Q: The target is a GGDEF domain-containing protein from Photobacterium.

Target sequence: MTSVAIGYYLMKKIAVITSPIDTFIKESTFIVPMQSESKNDNININHHFNNIINTTKDGVYCSRTNLLNRKYFIQHANIIIQKRHNDFALLFIDLDNLKTINDTLGHHYGDDVIKMFAQHVTSFFNQPSDLMGRFGGDEFIVLTDNFSNEIDLIAKLQSLNTELSGSVSNGNIIIPFSASIGVALTDNNTRDIEQLIINADKAVYDSKKNGKNCYSFYVNH

Starting minibinder: MTEKEMKKRIVGNQIYLLALKLDLSDEQVKQVFKLAKKKGIKTLKKVLKELQELYEEYKKIPDKEEAKKIYRKKGKKIFDKYMKLPDEDD

Here is the predicted structure of the unmutated complex.
Amino acid sequence: MTSVAIGYYLMKKIAVITSPIDTFIKESTFIVPMQSESKNDNININHHFNNIINTTKDGVYCSRTNLLNRKYFIQHANIIIQKRHNDFALLFIDLDNLKTINDTLGHHYGDDVIKMFAQHVTSFFNQPSDLMGRFGGDEFIVLTDNFSNEIDLIAKLQSLNTELSGSVSNGNIIIPFSASIGVALTDNNTRDIEQLIINADKAVYDSKKNGKNCYSFYVNH
Amino acid sequence: MTEKEMKKRIVGNQIYLLALKLDLSDEQVKQVFKLAKKKGIKTLKKVLKELQELYEEYKKIPDKEEAKKIYRKKGKKIFDKYMKLPDEDD
Repeated sequence: MTSVAIGYYLMKKIAVITSPIDTFIKESTFIVPMQSESKNDNININHHFNNIINTTKDGVYCSRTNLLNRKYFIQHANIIIQKRHNDFALLFIDLDNLKTINDTLGHHYGDDVIKMFAQHVTSFFNQPSDLMGRFGGDEFIVLTDNFSNEIDLIAKLQSLNTELSGSVSNGNIIIPFSASIGVALTDNNTRDIEQLIINADKAVYDSKKNGKNCYSFYVNH
Repeated sequence: MTEKEMKKRIVGNQIYLLALKLDLSDEQVKQVFKLAKKKGIKTLKKVLKELQELYEEYKKIPDKEEAKKIYRKKGKKIFDKYMKLPDEDD
């Protein structure tokens, strides 16, 4: 088999893999080995193909937080929702006061708060089935089925609000931060991820109206 | 959460998604949770690689109804293998 024929064969396999559903699996696999550091022997094995994979990996994760972007969060969430029939909660998490932190203390402080949020959300939602993304500068999204009932979910939301609250300071000025959380639950009639996001986003509005640093459930009429 | 723990979480999530795309059973999904809790990142990357190879075969099969039972058995062999082996990340 000539080098040209091998290259053509590999190009055809890549094209088959780049279907919308399969793209995540390929990119996620190589992103994780590349992000595992130089201490792992995997770097030497994958060097030849890393340039191609790294280019596609930039379109999957937020480089600042290592959370999924909006597009790939929705793609992964659709897989989970289609294949699983249990109840899910979609959490829309809006970081309170990020603009004030950026405008007053500078973007370096805002970036530090964003990284802290991502770390705390990832630690809090620690199951393989928990899916996390960053939709914008101050917007985080979670899909989880890791709750036994509504009482357990409420306790988790209260703990999450506590975990995501604090303050940042440059020594002279202290600015508080917190999270306003909107929650939408799946039911027999609502298992569309786009609709769950819309519903959870509406619930964020209620949390902001109730004074921020809280959670609200989307209630259908 | 450490950087290493964060990367391990990502690999665990990828294994879970592959298990779903392979149409593995609810019992096998529970095995993913057990593996992710019990094993280090080096072992989980090996599980991920074998499941990816298995999925490349599975996705080419037009009739998933006939394929499910065979590929569930192959997936079970992968999970059982790595549950038995000593963890390499220590």

All structures and binding changes here are a computational model's predictions, not observations.

Would Asp23Ser with Leu48Ile be a step backward for this binder?

A: No, the prediction is more like standing still. The binder's loop residue 23 trades a salt bridge with the target's Lys83 for a hydrogen bond, which may partly compensate, and the pose shifts. Neither side chain at 48 makes steady contact. The starting design remains the parent, the best design so far.

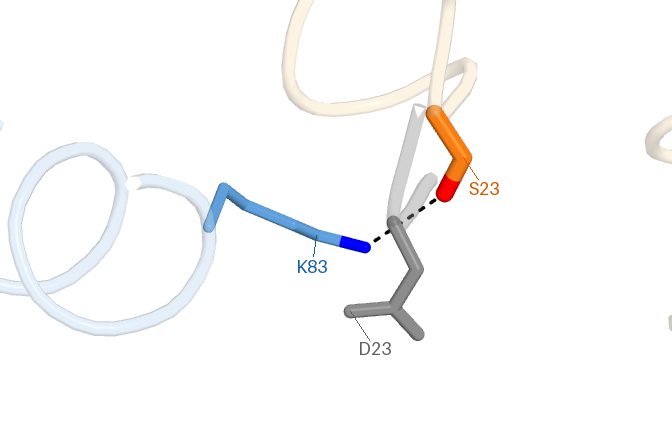
Asp23Ser beside the target's Lys83, with the old side chain gray, the new one orange and target residues blue. In every panel, a dashed line is a polar contact in that particular model; the text follows the consensus of the predictions, so the two can differ.

Q: Does Asp23Asn weaken binding?

A: Yes, predicted binding is far weaker. Asparagine keeps aspartate's size but lacks the charge that pairs with the target's Lys83. The model cannot place this variant reliably, and charge alone is an incomplete explanation, since neutral serine is tolerated in the previous variant.

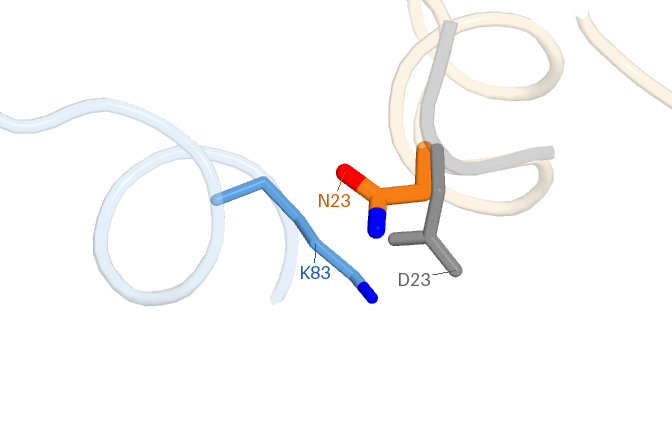
Asp23Asn, laid onto the parent's pose, with the target's Lys83.

Q: Is the Asp23Glu variant worse at binding than the parent?

A: Yes, it is predicted to be worse, and its placement is uncertain. Glutamate keeps the charge but reaches farther, so the spot beside the target's Lys83 may prefer a short side chain. Asp23 stays.

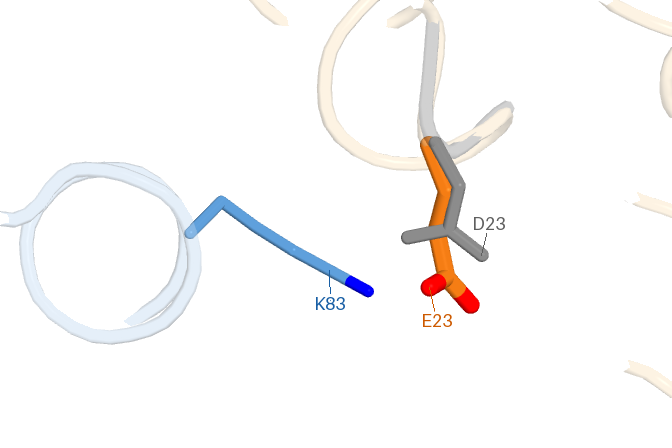
Asp23Glu, overlaid on the parent's pose, with the target's Lys83.

Q: Would Tyr16Phe with Gln52Arg be a step backward?

A: Yes, modelled binding worsens greatly, with no dependable pose. Tyr16, on the binder's first helix, rests against the target's Ile80, Pro128 and Ser129, while Gln52 only grazes the target's Ile25. Either the lost hydroxyl or the added charge could be responsible.

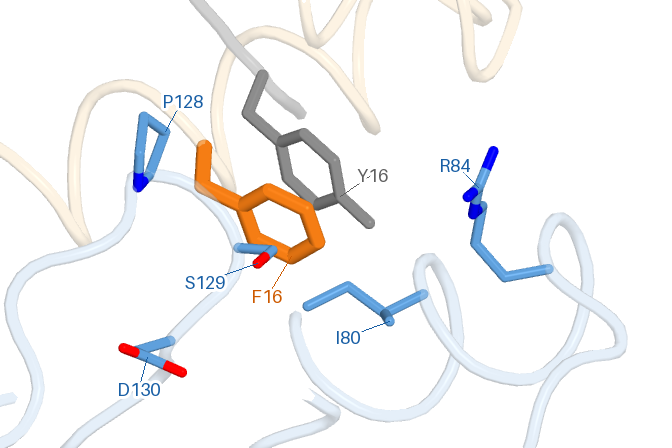
Tyr16Phe on the parent's pose, near the target's Ile80, Pro128 and Ser129.

Q: Do Gln14Asp, Tyr16Trp and Lys21Asp make a weaker binder?

A: Yes, much weaker in the prediction, and no clear pose emerges. In the parent, Gln14 hydrogen-bonds to the backbone of the target's Ser28, and Lys21 pairs with the target's Asp22. Aspartate at 21 might repel that partner and tryptophan might crowd Tyr16's site, but the effects cannot be separated.

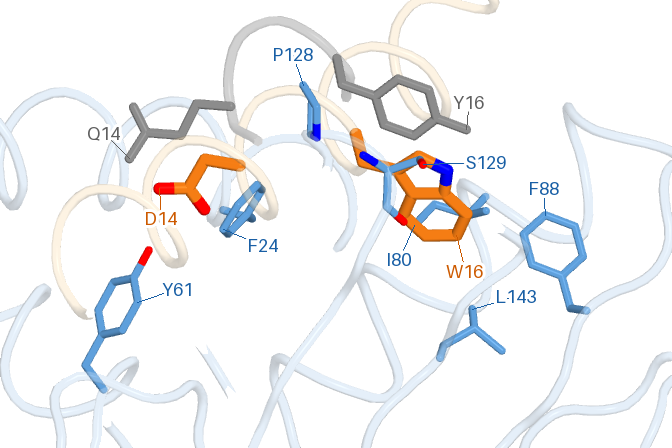
Gln14Asp and Tyr16Trp on the parent's pose, with target residues including Phe24, Tyr61, Ile80 and Pro128.

Q: Is the variant with Ile10Gln, Leu20Trp and Lys45Gln worse than the parent?

A: Yes, it is computed to be far worse, and cannot be placed with confidence. The binder's Leu20 fits against the target's Ile80, Lys83 and Arg84, where tryptophan may be too bulky. Ile10 only brushes the target's Tyr61 and Asn66, and Lys45 has no lasting contact, though either mutation could contribute.

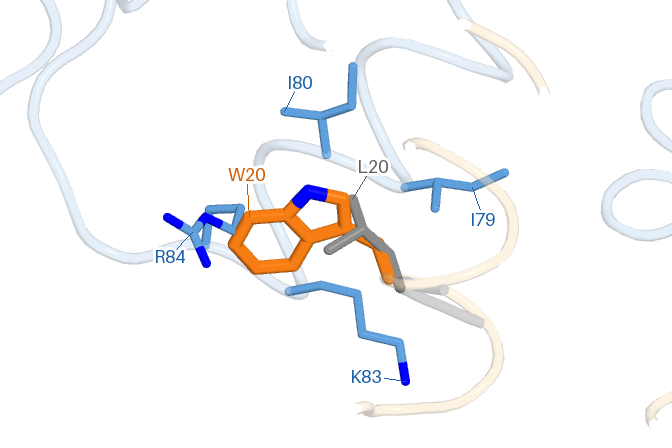
Leu20Trp on the parent's pose, among the target's Ile79, Ile80, Lys83 and Arg84.

Q: Would Tyr16Phe with Tyr55Asp set the binder back?

A: Yes, predicted binding worsens, and the pose is uncertain. Tyr55, on the binder's third helix, hydrogen-bonds to the target's Asp22, so aspartate would replace a donor with a like charge. Tyr16Phe again has company, leaving its own cost unknown.

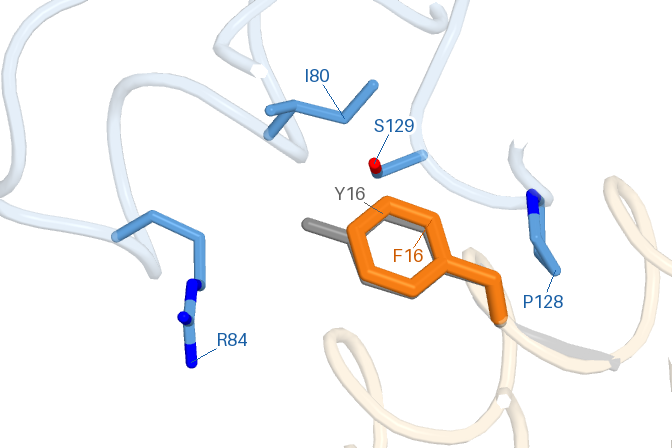
Tyr16Phe overlaid on the parent's pose, with the target's Ile80, Arg84, Pro128 and Ser129.

Q: Does Tyr55Lys make this a weaker binder?

A: Yes, it is expected to be far weaker, with no reliable pose. Lysine could in principle pair with the target's Asp22, yet variants with either charge here lose ground. Tyrosine's ring may position its hydroxyl or support the binder's fold.

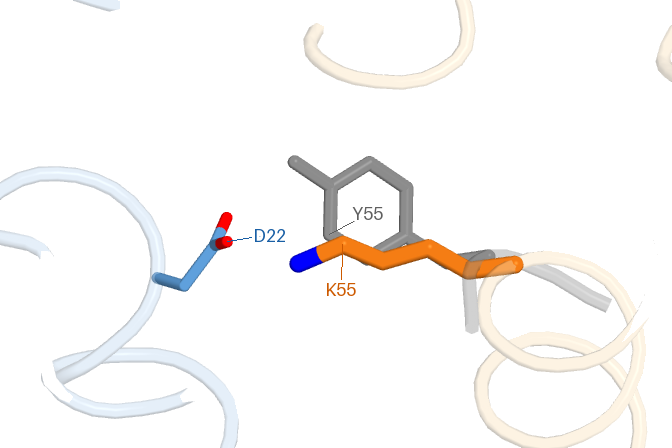
Tyr55Lys on the parent's pose, with the target's Asp22.

Q: Is the variant with Lys7Phe and Ile10Val worse at binding?

A: Yes, it is modelled as worse. Unlike the binder's Lys7, Phe7 lies against the target's Ile25 and Thr29, and Val10 meets the target's Tyr61 more firmly than Ile10 does. The binder adopts a different pose, however, and these local gains do not explain the decline.

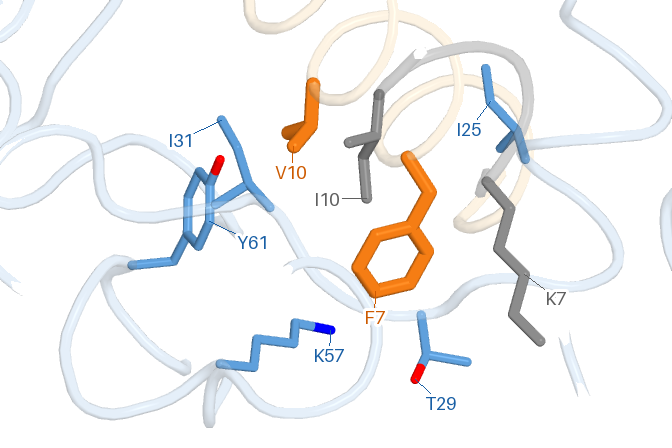
Lys7Phe and Ile10Val, with the old binder laid onto the new pose, near the target's Ile25, Thr29 and Tyr61.

Q: Would Lys21Ala be a step backward?

A: No, it is a predicted step forward, and becomes the parent. The binder's Lys21 forms a salt bridge with the target's Asp22 and leans on its Ile79, whereas alanine holds neither contact. The pose shifts, and the binder's Ile10 settles against the target's Tyr61. Removing the long, charged side chain may allow a better overall fit.

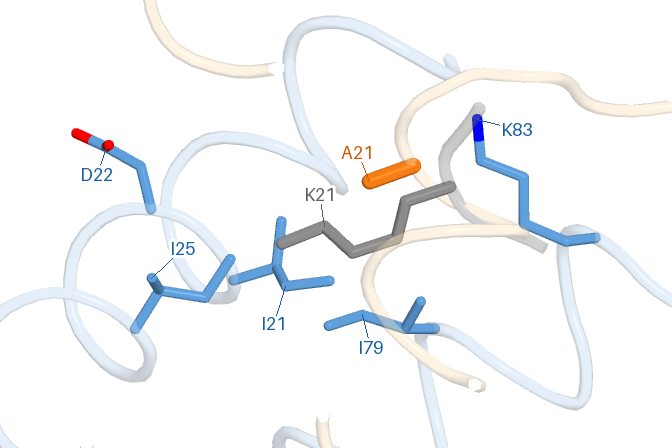
Lys21Ala with the target's Ile21, Asp22, Ile25, Ile79 and Lys83.

Q: Do Ala21Leu and Phe33Lys weaken this new parent?

A: No, predicted binding is stronger, and both are carried forward. Leu21 restores contact with the target's Ile79 using a nonpolar side chain. On the binder's second helix, Lys33 keeps Phe33's contact with the target's Pro128 but loses Ser129. The binder's Arg9 also gains a hydrogen bond to the backbone of the target's Asn126. Either mutation could supply the benefit.

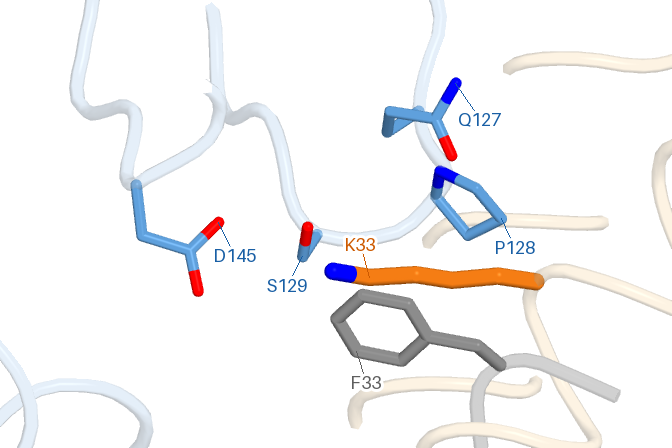
Phe33Lys with the target's Gln127, Pro128, Ser129 and Asp145.

Q: Is the Leu20Ala variant worse than the parent?

A: Yes, far worse in the model, which finds no trustworthy pose. The binder's Leu20 now touches the target's Ile79, Ile80, Lys83 and Arg84. A methyl group probably leaves too much of that surface uncovered in this parent.

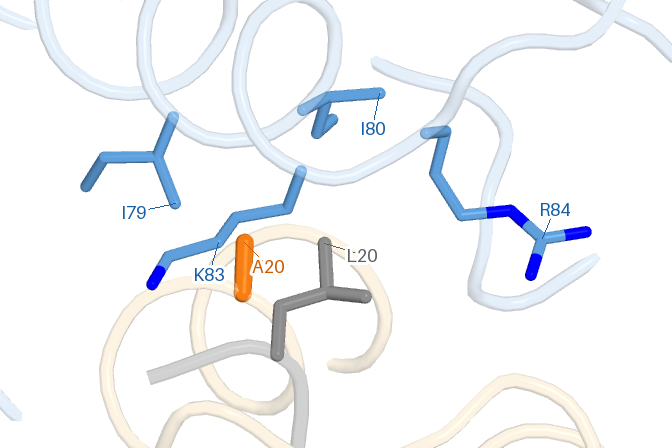
Leu20Ala on the parent's pose, with the target's Ile79, Ile80, Lys83 and Arg84.

Q: Would Met6Phe, Leu20Ala and Lys34Ala together be a step backward?

A: Yes, a large one by prediction, with a different pose. The binder's Met6 touches the target's Asn66 and Thr122; Phe6 instead meets Lys57, Tyr61 and Asn66. Ala20 retains only the target's Lys83, and position 34 has no steady contact either way. The ring's new contacts apparently cannot offset the losses.

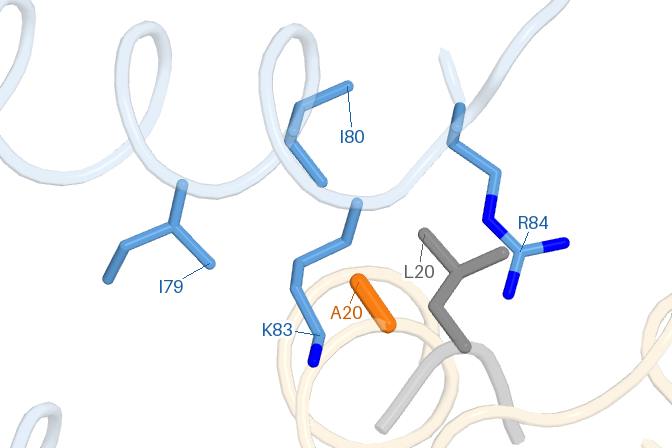
Leu20Ala, with the old binder laid onto the new pose, beside the target's Ile79, Ile80, Lys83 and Arg84.

Q: Do Met6Phe, Leu20Ala and Leu24Phe make a weaker binder?

A: No, a stronger one is predicted, and all three enter the parent. Phe6 nestles against the target's Ile21, Lys57, Tyr61 and Asn66. Ala20 touches the target's Arg84, as does the binder's Val29. In the binder's loop, where Leu24 has no steady contact, Phe24 hydrogen-bonds through its backbone to that same arginine. The binder's Arg9 exchanges backbone bonds to the target's Asn126 and Gln127 for one to Thr122.

Phe24 may reshape the loop so that alanine at 20 becomes acceptable. The previous variant also differs at 34, though, so this comparison does not isolate it.

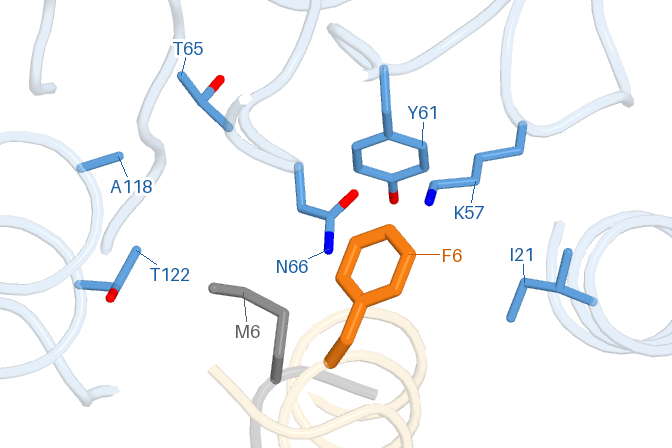
Met6Phe among target residues including Ile21, Lys57, Tyr61, Asn66 and Thr122.

Q: Is the variant with Asp23Ser, Lys33Tyr and Ala36Glu worse than this parent?

A: Yes, it is predicted to be far worse. The binder loses salt bridges from Asp23 to the target's Lys83 and from Lys33 to the target's Asp145, and this time Ser23 makes no substitute bond. Tyr33 keeps contact with the target's Pro128 and hydrogen-bonds to its Ser129, while Glu36 puts a charge where alanine touches that proline. Lost charge pairs and an awkward glutamate could both contribute.

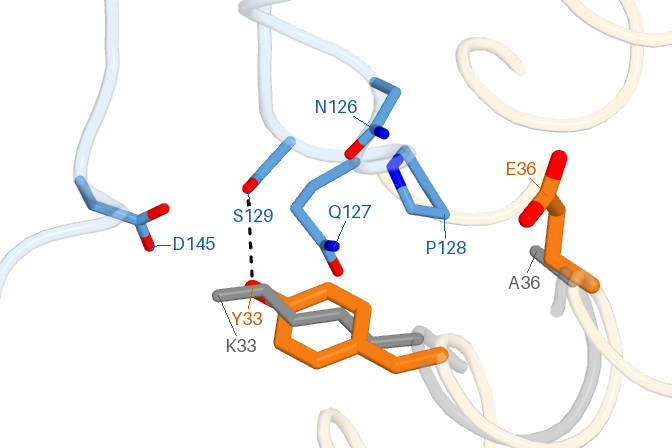
Lys33Tyr and Ala36Glu with the target's Asn126, Gln127, Pro128, Ser129 and Asp145.

Q: Which design is best overall?

A: The one carrying Met6Phe, Leu20Ala, Lys21Leu, Leu24Phe and Phe33Lys. It is predicted to bind far better than the start, with a confidently modelled interface.

Final sequence: MTEKEFKKRIVGNQIYLLAALLDFSDEQVKQVKKLAKKKGIKTLKKVLKELQELYEEYKKIPDKEEAKKIYRKKGKKIFDKYMKLPDEDD

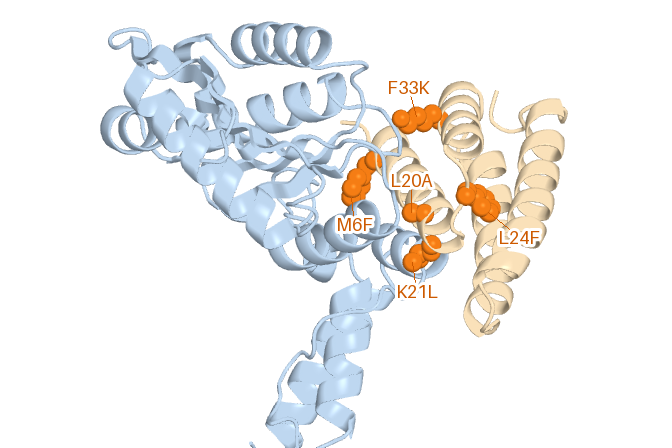
The final complex, with the target pale blue, the binder pale orange and side chains that differ from the start as orange spheres.

Q: What does this target want from a binder?

A: The predictions favor a first helix with broad nonpolar contact: an aromatic ring at 6 by the target's Ile21 and Tyr61, Tyr16 against its Ile80 and Pro128, and leucines at 17 and 21 against its Ile79. The binder's Arg9, Asn13 and Gln14 add hydrogen bonds to the target's backbone.

Around that helix, the favored design has aspartates at 23 and 26 for the target's Lys83 and Arg84, lysine at 33 for its Asp145, and small Ala36 against its Pro128. Binder position 20 depends on context: leucine is preferred until alanine arrives together with Phe6 and Phe24.

The predictions argue against asparagine or glutamate at binder position 23, a charge in place of Tyr55, and trimming Leu20 alone. Variants that replace Tyr16 or put tryptophan at 20 also fare poorly, though always alongside other mutations. Overall fit appears to matter more than any one attractive contact, since giving up Lys21's salt bridge improves predicted binding.